# Phage derived protein Gp49-like (DUF891): a nanobody design notebook

Target, Phage derived protein Gp49-like (DUF891) from Eubacteriales, possibly one domain of it: MLLKQIYTYCNESGVSQVLEFLKHSDDKIKKKFKYQLNILVAENRILCEPHVKHFIIERYRMFYEFRIKISKKIVRIIFCERDDNIVLLHAFYKHDKRDTEKALECALKIYEHLENDSLLPFQYLCEVMLK

Starting nanobody (VHH), the first parent sequence, with both chains numbered sequentially as shown: EVQLQASGGGFVQPGGSLRLSCAASGSTFSSNVMGWFRQAPGKEREFVSAIFLRRSSSSYYADSVKGRFTISRDNSKNTVYLQMNSLRAEDTATYYCAPLEVKARDLPYDYWGQGTQVTVSS

In silico complex, binder last:
């Protein structure tokens, strides 16, 4: 059985939008995301509702989203699988369905041109950089 | 296949500087991201810094070393460097380099190599 690794997408400048989003988010959001990520790693599988949603519409069936709610703030982090590993693609605050559709289109553009040299191992960096 | 050699450690007073080197033997680095890690006696191995090898010179640092350490690369020599300035006693550790895309924290001793000792003491 292969253990899942977690990566985050970095643009051509080497910047991970997900890391930057989380670094600037509230401490409670960071803690809740780390908690959900640690469960995923410990169980070595993609979680189900209510923590993770798998999109069922054909255009977006490759995508999942981590679901985090703290007070009135709703955070979503879109990810996919690649070679049985997790790749974090895009993070956003959700206010309505249009936010989700915009994020999914952004994730799709990344996904269509995703290359191994654009992936930053996230698991180590999450523990260190999101203290 | 690729063997990594960390070097440049030594004994230094607080506030001093050292430059570590990590050279890959054989072919080019097999990973897109190389990292520096360290392990003090009785502690778990921890992340220090990372750099992309095939993209812009994007680099990442643990909060404890940010502003004091600088990671760099010379791809023509298959070498990654860690410039360590303003060293403190808590920086004392064995320093290792490894590809970040592998499960570095759980890899066998042979994969990490011997590392290079950095000792900071007054």
């Amino acid at each position: 059985m292969l253990l899942k690794q977690i990566y985050t997408y970095c643009n051509e400048s080497g910047v991970s939008q997900v890391l930057e989003f989380l670094k600037h988010s509230d401490d409670k959001i960071k803690k809740k995301f780390k908690y959900q990520l640690n469960i995923l790693v410990a169980e070595n599988r993609i979680l189900c509702e209510p923590h993770v949603k798998h999109f069922i519409i054909e255009r977006y069936r490759m995508f999942y989203e981590f679901r985090i709610k703290i007070s009135k703030k709703i955070v979503r982090i879109i990810f996919c699988e690649r070679d049985d590993n997790i790749v974090l693609l895009h993070a956003f605050y959700k206010h309505d369905k249009r936010d989700t559709e915009k994020a999914l289109e952004c994730a799709l553009k990344i996904y269509e041109h995703l290359e191994n040299d654009s992936l930053l191992p996230f698991q180590y960096l999450c523990e260190v950089m999101l203290k | 296949e690729v063997q990594l050699q960390a070097s440049g450690g030594g004994f230094v007073q607080p506030g001093g500087s050292l430059r570590l080197s990590c050279a890959a033997s054989g072919s080019t680095f097999s990973s897109n991201v190389m990292g520096w890690f360290r392990q003090a006696p009785g502690k778990e191995r921890e992340f220090v810094s990372a750099i992309f090898l095939r993209r812009s010179s994007s680099s990442y640092y643990a909060d404890s070393v940010k502003g004091r350490f600088t990671i760099s690369r010379d791809n023509s020599k298959n070498t990654v460097y860690l410039q360590m300035n303003s060293l403190r006693a808590e920086d004392t550790a064995t320093y290792y380099c490894a590809p970040l895309e592998v499960k570095a924290r759980d890899l066998p001793y042979d994969y990490w190599g011997q590392g290079t000792q950095v000792t900071v003491s007054s």

Every structure here is a computed model, and every effect on binding is a calculated interface score rather than a laboratory measurement.

## Serine 58 to asparagine, leucine 100 to threonine, aspartate 106 to proline

In the parent sequence, the side chain of Ser58, in CDR2, hydrogen-bonds to the backbone of target Ser13 and rests against target Gly14. Leu100, in CDR3, sits against target Pro121. Asp106, also in CDR3, has no lasting contact with the target.

The variant is predicted to impair binding, so the parent sequence stays. The model gives no reliable placement for any of the new side chains. Threonine is smaller and more polar than leucine, which probably suits Pro121 less well, but the changes came together and their effects can't be separated.

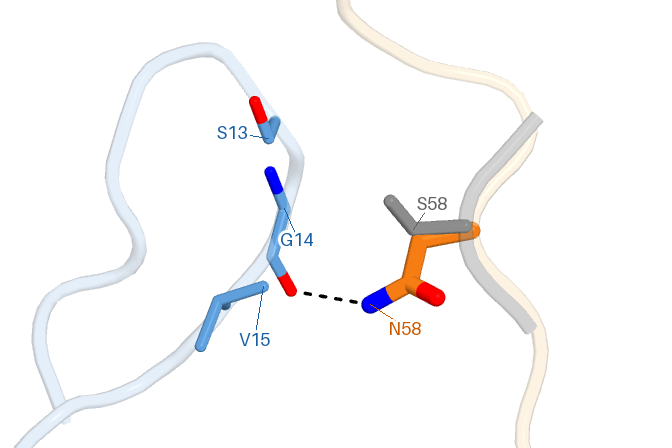
Serine 58 to asparagine near target Ser13, Gly14 and Val15, with the old side chain in gray, the new one in orange and the target's residues in blue. The close-ups each come from a single predicted structure, whose polar contacts are dashed; only those that persist from model to model count as bonds in the text.

## Leucine 100 to glutamate

The same CDR3 leucine is changed alone. In the parent sequence it offers a greasy side chain to target Pro121.

This variant ranks worse and is set aside. Glu100 has no dependable modelled position, so there are no new contacts to read. The likely reason is that a negatively charged side chain is a poor replacement for a hydrophobic one beside proline.

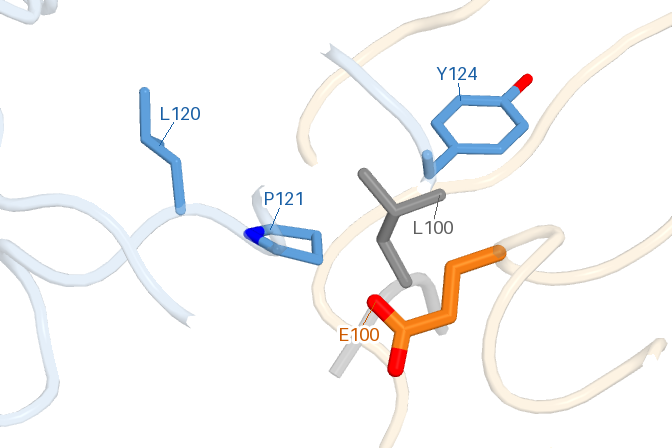
Leucine 100 to glutamate, shown with target Leu120, Pro121 and Tyr124.

## Asparagine 32 to leucine

Asn32 lies in CDR1. Its side chain hydrogen-bonds to the backbone of target Asn116 and leans on target Asp117, where a target helix begins.

The change is computed to be unfavorable, and Asn32 is kept. The new leucine can't be placed with confidence. Leucine is close to asparagine in size but can't form a side-chain hydrogen bond, so the loss of polarity is the probable cause.

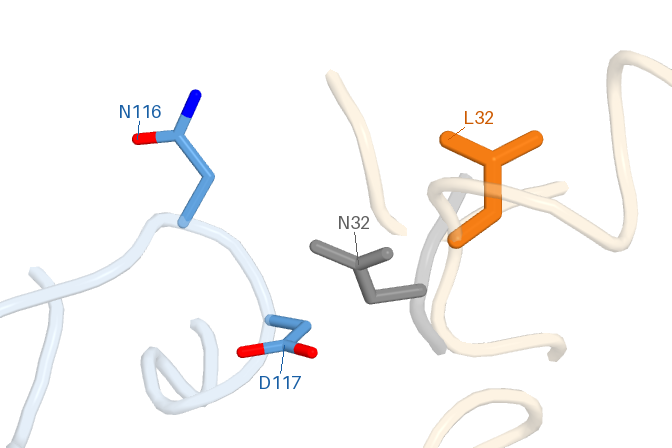
Asparagine 32 to leucine beside target Asn116 and Asp117, with the variant laid onto the earlier design's pose.

## Arginine 55 to glutamine

Arg55, in CDR2, reaches several parts of the target. Its side chain hydrogen-bonds to the backbone of Cys10, Asn11 and Asp117, and it also lies against Glu12 and Ser118.

A predicted loss follows, and the parent sequence is unchanged. No trustworthy pose emerges for Gln55. Glutamine is polar but shorter and uncharged, so in this sequence it probably can't replace all that the arginine was doing.

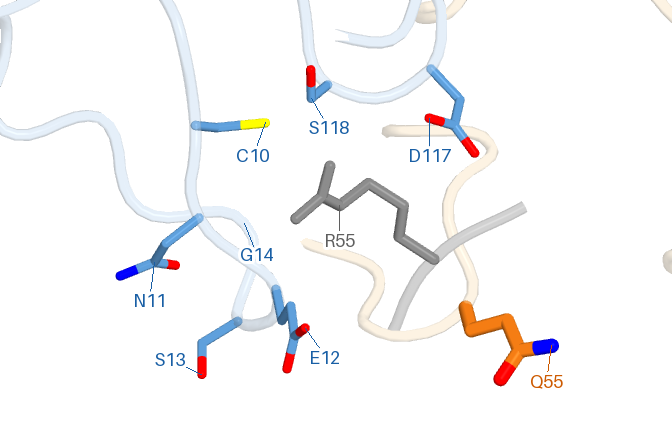
Arginine 55 to glutamine among target Cys10, Asn11, Glu12, Ser13, Gly14, Asp117 and Ser118.

## Asparagine 32 to tyrosine, arginine 55 to tyrosine, alanine 104 to leucine

Asn32 and Arg55 still make the polar contacts described above: Asn32 with target Asn116 and Asp117, Arg55 with the Cys10 to Glu12 loop, Asp117 and Ser118. Ala104, in CDR3, only just reaches target Tyr124.

Together these changes rank worse than the parent sequence, which goes forward as it was. None of the new side chains settles into a reliable position. Two bulky aromatic rings replace side chains that were hydrogen bonding, which may be the trouble, though the share of each change is unknown.

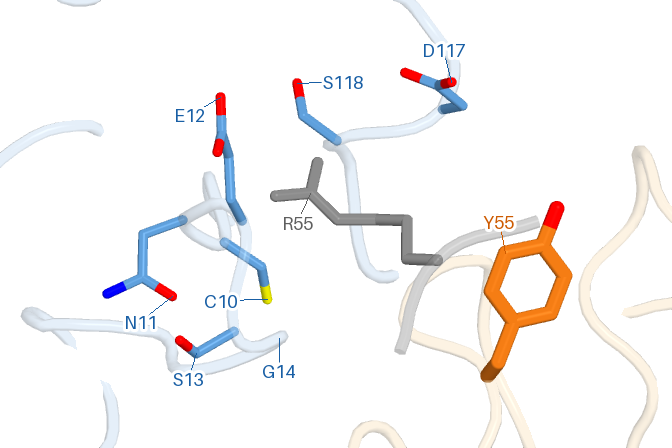
Arginine 55 to tyrosine near target Cys10, Asn11, Glu12, Ser13, Gly14, Asp117 and Ser118, with the variant laid onto the earlier design's pose.

## Serine 57 to asparagine

Ser57 is in CDR2, next to Ser58, and has no steady contact with the target.

The change is predicted to improve binding, and Asn57 joins the parent sequence. The new side chain comes only lightly against target Ser13 and Gly14. Asparagine is larger than serine and still polar, which may help it reach this loop, but such faint contacts explain little of the gain.

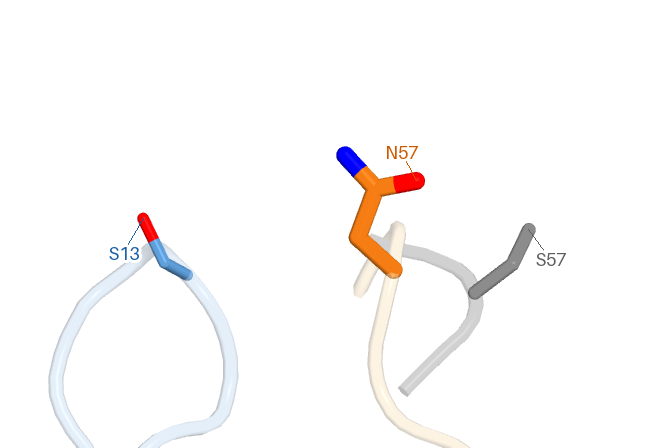
Serine 57 to asparagine beside target Ser13.

## Glutamate 101 to glutamine, valine 102 to proline, lysine 103 to asparagine

These neighbors form a stretch of CDR3. In the parent sequence, Glu101 sits against target Pro121, Val102 against target Gln123, and Lys103 against target Gln5.

The variant ranks better, and all of its changes are carried forward. Pro102 now lies against target Gln5, Tyr7, Pro121 and Gln123, and its backbone hydrogen-bonds with that of Tyr124. Gln101 and Asn103 make only light contacts, the first with Pro121 and Tyr124, the second with Gln5 and Gln123. Elsewhere, Tyr60 gains contact with target Leu19 and Met129, and Ala104 now rests on Tyr124. The broader contact of Pro102 is a plausible source of the gain, but the changes were not tested singly.

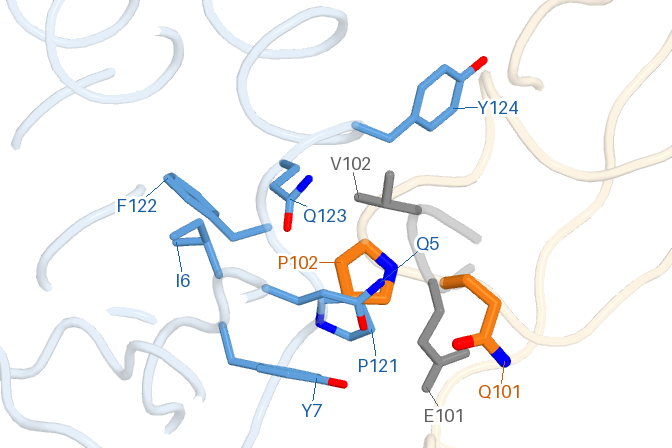
Valine 102 to proline and glutamate 101 to glutamine, with target Gln5, Ile6, Tyr7, Pro121, Phe122, Gln123 and Tyr124.

## Serine 58 to glycine

By now the side chain of Ser58 hydrogen-bonds to the backbone of target Gly14 and also touches that residue.

Removing the side chain is computed to be favorable, and Gly58 enters the parent sequence. What remains is a slight contact with target Ser13 and Gly14. The hydrogen bond is gone, so the listed contacts don't account for the improvement; one possibility is that the smaller residue fits more easily against the loop.

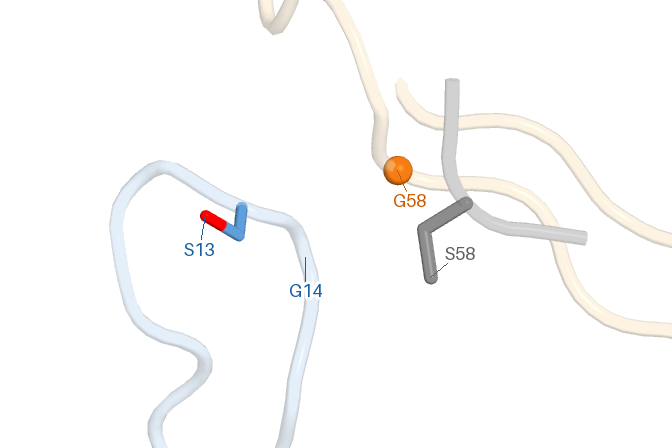
Serine 58 to glycine next to target Ser13 and Gly14.

## Leucine 100 to proline

In the current parent sequence, Leu100 rests on both target Pro121 and target Leu125.

The predicted loss is large, and Leu100 stays. Pro100 touches Tyr124 instead. Nearby, Phe47 loses its packing on Tyr124 and its backbone's hydrogen bond to that residue, while Pro102 loses its backbone pairing with Tyr124. Proline restricts the backbone, so it may disturb the surrounding contacts as well as its own.

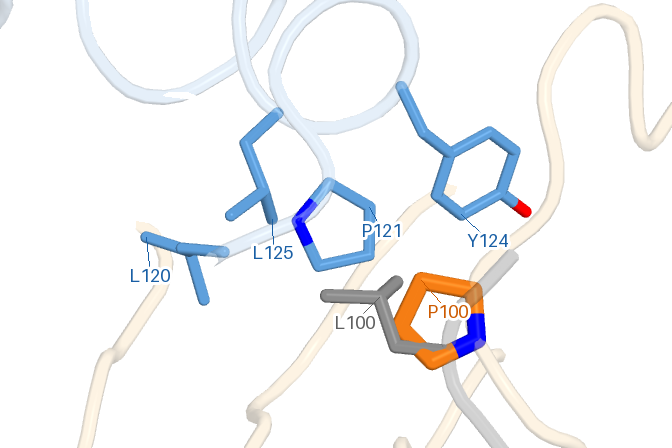
Leucine 100 to proline, with target Leu120, Pro121, Tyr124 and Leu125.

## Leucine 100 to isoleucine

This change keeps a hydrophobic side chain of the same size but a different shape, at a position where leucine touches target Pro121 and Leu125.

The variant ranks far worse and is not kept. Ile100 still meets Pro121 but no longer Leu125, and Pro102 loses its contact with target Gln123. The side chain of Asn57 does gain a hydrogen bond to the backbone of target Glu12. Since size and greasiness are nearly unchanged, side-chain shape is the likely issue.

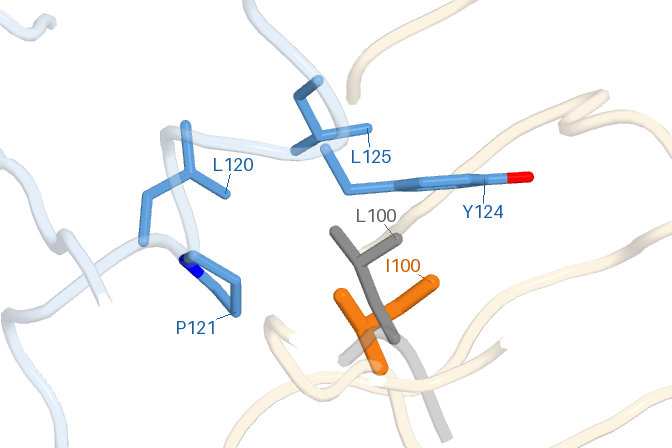
Leucine 100 to isoleucine, with target Leu120, Pro121, Tyr124 and Leu125.

## Asparagine 103 to aspartate

Asn103, in CDR3, makes light contact with target Gln5 and Gln123.

The aspartate is predicted to impair binding, and Asn103 remains. Asp103 still brushes Gln5 and Gln123 and now comes near Tyr124 too, so the contacts don't explain the result. The two side chains are almost equal in size, which leaves the added negative charge as the main suspect.

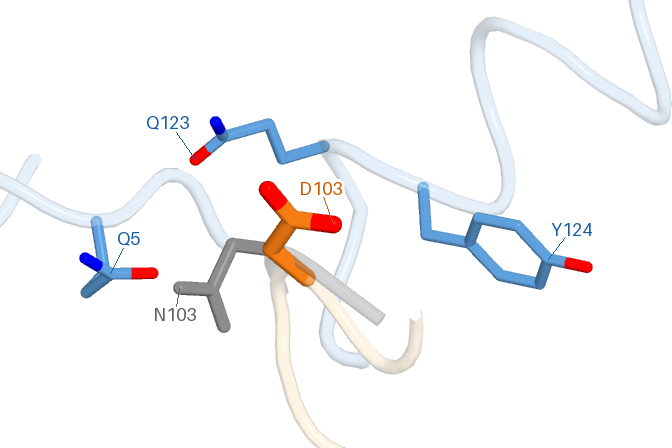
Asparagine 103 to aspartate beside target Gln5, Gln123 and Tyr124.

## Serine 56 to proline, alanine 104 to methionine, proline 108 to arginine

Ser56, in CDR2, grazes target Glu12. Ala104 packs against target Tyr124. Pro108, near the end of CDR3, has no steady contact with the target.

This combination brings a predicted gain, and all of it is carried forward. Met104 keeps the contact with Tyr124, and Leu100 now touches that residue as well, while Arg105 no longer does. Asn57 gains a side-chain hydrogen bond to the backbone of Glu12. Neither Pro56 nor Arg108 has a steady contact. Methionine offers more hydrophobic surface to the tyrosine than alanine, which may contribute, but the gain can't be divided among the changes.

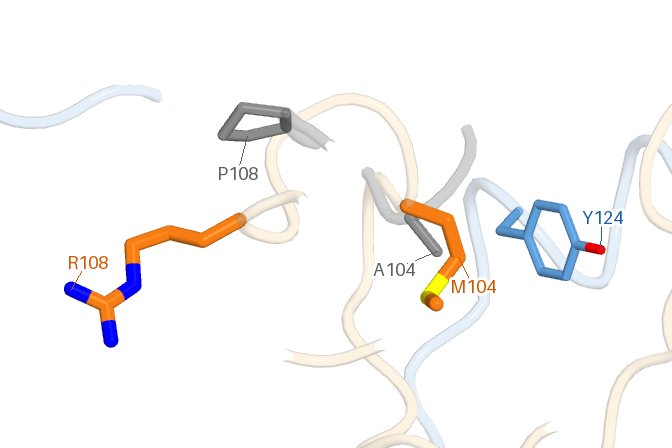
Alanine 104 to methionine and proline 108 to arginine, with target Tyr124.

## Arginine 55 to glycine

Arg55 now forms a salt bridge with target Asp117, hydrogen-bonds through its side chain to the backbone of target Asn11, and lies against Asp117 and Ser118. Glycine removes the whole side chain.

The variant ranks better and becomes the new parent sequence. Gly55 itself has no steady contact. Its neighbor Arg54 forms a salt bridge with Asp117, Asn32 hydrogen-bonds through its side chain to the backbone of Asp117, and Pro56 meets Ser118. Asn57 gives up its side-chain hydrogen bond to Glu12 and its contact with Ser13, and Lys66 is no longer close to the like-charged target Lys23. Arg54 probably compensates for the lost charge pairing, which could be why glycine is tolerated here.

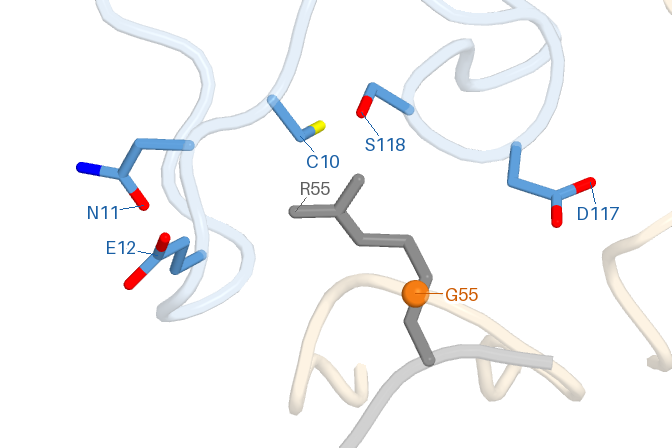
Arginine 55 to glycine near target Cys10, Asn11, Glu12, Asp117 and Ser118.

## Glycine 58 to tyrosine

Gly58 lies close to target Ser13 and Gly14 with no side chain to fill the space.

Tyrosine is computed to be strongly unfavorable, and Gly58 is retained. Tyr58 does pack against target Gly14 and Val15, yet Phe52 loses its contacts with target Ser118 and Leu119, and Pro56 also comes away from Ser118. A large ring probably crowds this spot and costs its neighbors more than it adds.

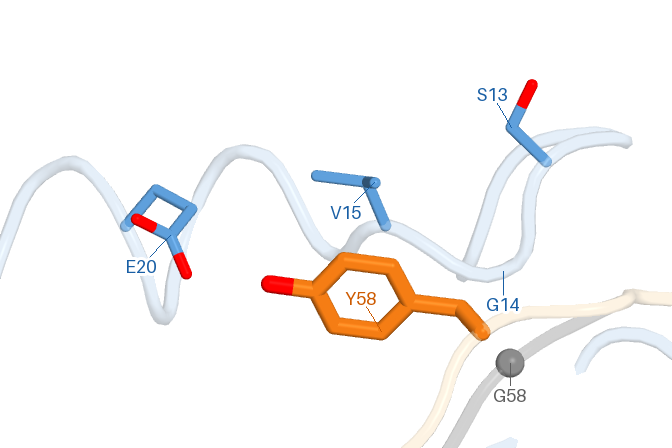
Glycine 58 to tyrosine, with target Ser13, Gly14, Val15 and Glu20.

## Phenylalanine 52 to tyrosine, proline 102 to glycine, arginine 105 to asparagine

Phe52, in CDR2, packs against target Cys10, Ser118, Leu119 and Leu120. Pro102 covers target Gln5, Tyr7 and Pro121 and pairs through its backbone with Tyr124. Arg105, in CDR3, forms a salt bridge with target Glu127.

Binding is predicted to be much weaker, the modelled pose shifts, and the parent sequence stands. Tyr52 touches only Gly14, Gly102 pairs through its backbone with Leu119 instead, and Asn105 has no steady contact. The variant gives up hydrophobic contact and a charge pair at once, so no single change can be blamed.

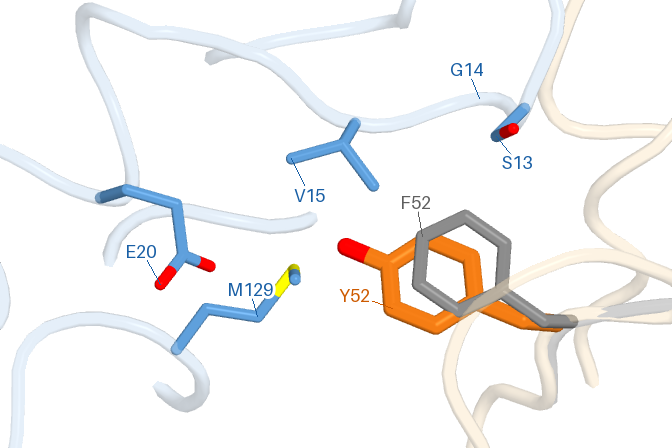
Phenylalanine 52 to tyrosine near target Ser13, Gly14, Val15, Glu20 and Met129, with the old binder laid onto the new pose.

## Asparagine 57 to serine, methionine 104 to alanine, arginine 108 to proline

Asn57 pairs with target Glu12, backbone to backbone. Met104 packs on target Tyr124, and Arg108 has no steady contact.

The variant ranks far worse, and none of its changes is adopted. Ser57 keeps the backbone pairing and even adds a side-chain hydrogen bond to the backbone of Glu12. Ala104 still touches Tyr124, and Pro108 touches nothing steadily. Alanine's smaller hydrophobic surface may matter, but these contacts don't explain so large a loss.

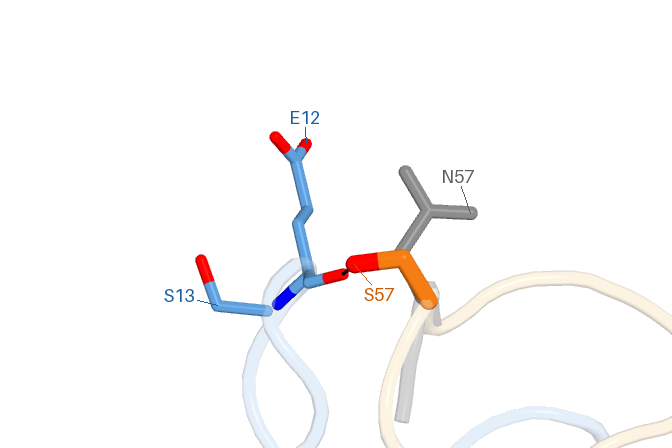
Asparagine 57 to serine beside target Glu12 and Ser13.

## Glycine 58 to serine, glutamine 101 to alanine, proline 102 to valine

Gly58 is close to target Ser13 and Gly14, and Gln101 lightly touches target Pro121 and Tyr124. Pro102 still packs on Gln5, Tyr7 and Pro121, with its backbone bonded to that of Tyr124.

A large predicted loss results, and the parent sequence is kept. None of the new residues has a reliable modelled position. Losing proline's contacts may be part of the cause, but the changes were made together.

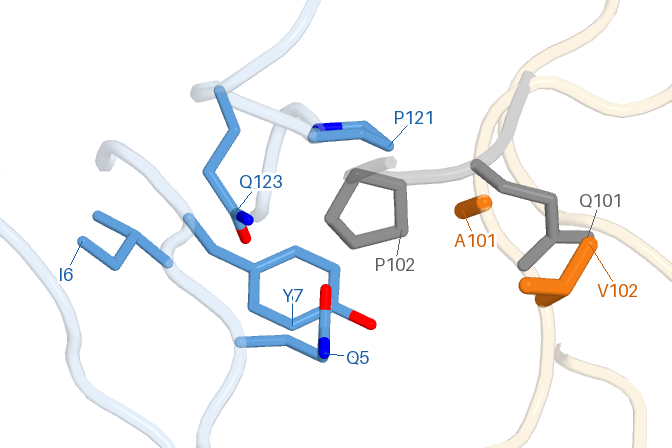
Proline 102 to valine and glutamine 101 to alanine, with target Gln5, Ile6, Tyr7, Pro121 and Gln123, and the variant laid onto the earlier design's pose.

## The best sequence

The best design is the parent sequence established by arginine 55 to glycine. It is predicted to bind far better than the starting nanobody, and its modelled interface is confident.

Final sequence: EVQLQASGGGFVQPGGSLRLSCAASGSTFSSNVMGWFRQAPGKEREFVSAIFLRGPNGSYYADSVKGRFTISRDNSKNTVYLQMNSLRAEDTATYYCAPLQPNMRDLRYDYWGQGTQVTVSS

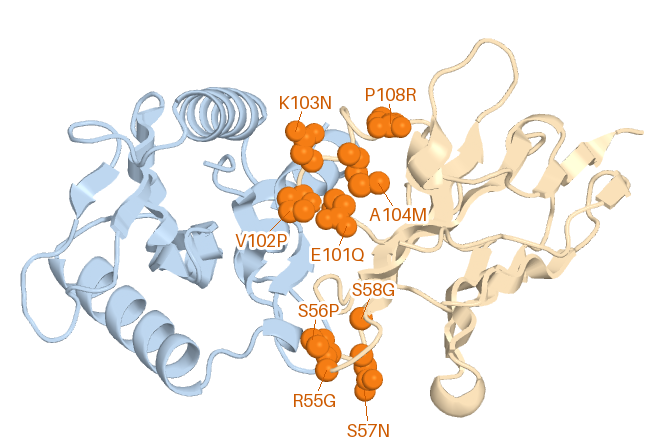
The whole final complex, with the target in pale blue, the binder in pale orange and the side chains that differ from the start as orange spheres.

## What this target wants from a binder

The predictions favor a hydrophobic center flanked by polar contacts. Position 100 is the clearest case: leucine meets target Pro121, Tyr124 and Leu125, and glutamate, proline and isoleucine each rank worse on their own. A greasy side chain is needed there, and its shape matters.

Around it, Phe52 covers target Cys10 and Ser118 to Leu120, while framework residues Phe37 and Phe47 pack against Tyr124 and its surroundings. Pro102 suits the surface formed by Gln5, Tyr7 and Pro121. Glycine and valine at 102 appear only in much worse combinations, so the preference for proline is likely but not isolated. The same caution applies to Phe52, to Met104 against Tyr124, and to Arg105, which pairs with Glu127.

At the Asp117 edge, the models favor a polar Asn32 and a positive charge. Arg54 supplies that charge in the final design, with glycine at 55. Glutamine at 55 ranked worse in an earlier parent sequence, so the glycine may depend on its surroundings.

Facing the target's Ser13 and Gly14 loop, position 58 should stay small: glycine ranks better than serine, and tyrosine far worse. Asparagine is favored at 57, though its contacts explain little of why.

The changes to avoid are an acid at 100 or 103, a bulky ring at 58, and a proline at 100. Proline is not a problem everywhere in CDR3, since the best design carries one at 102.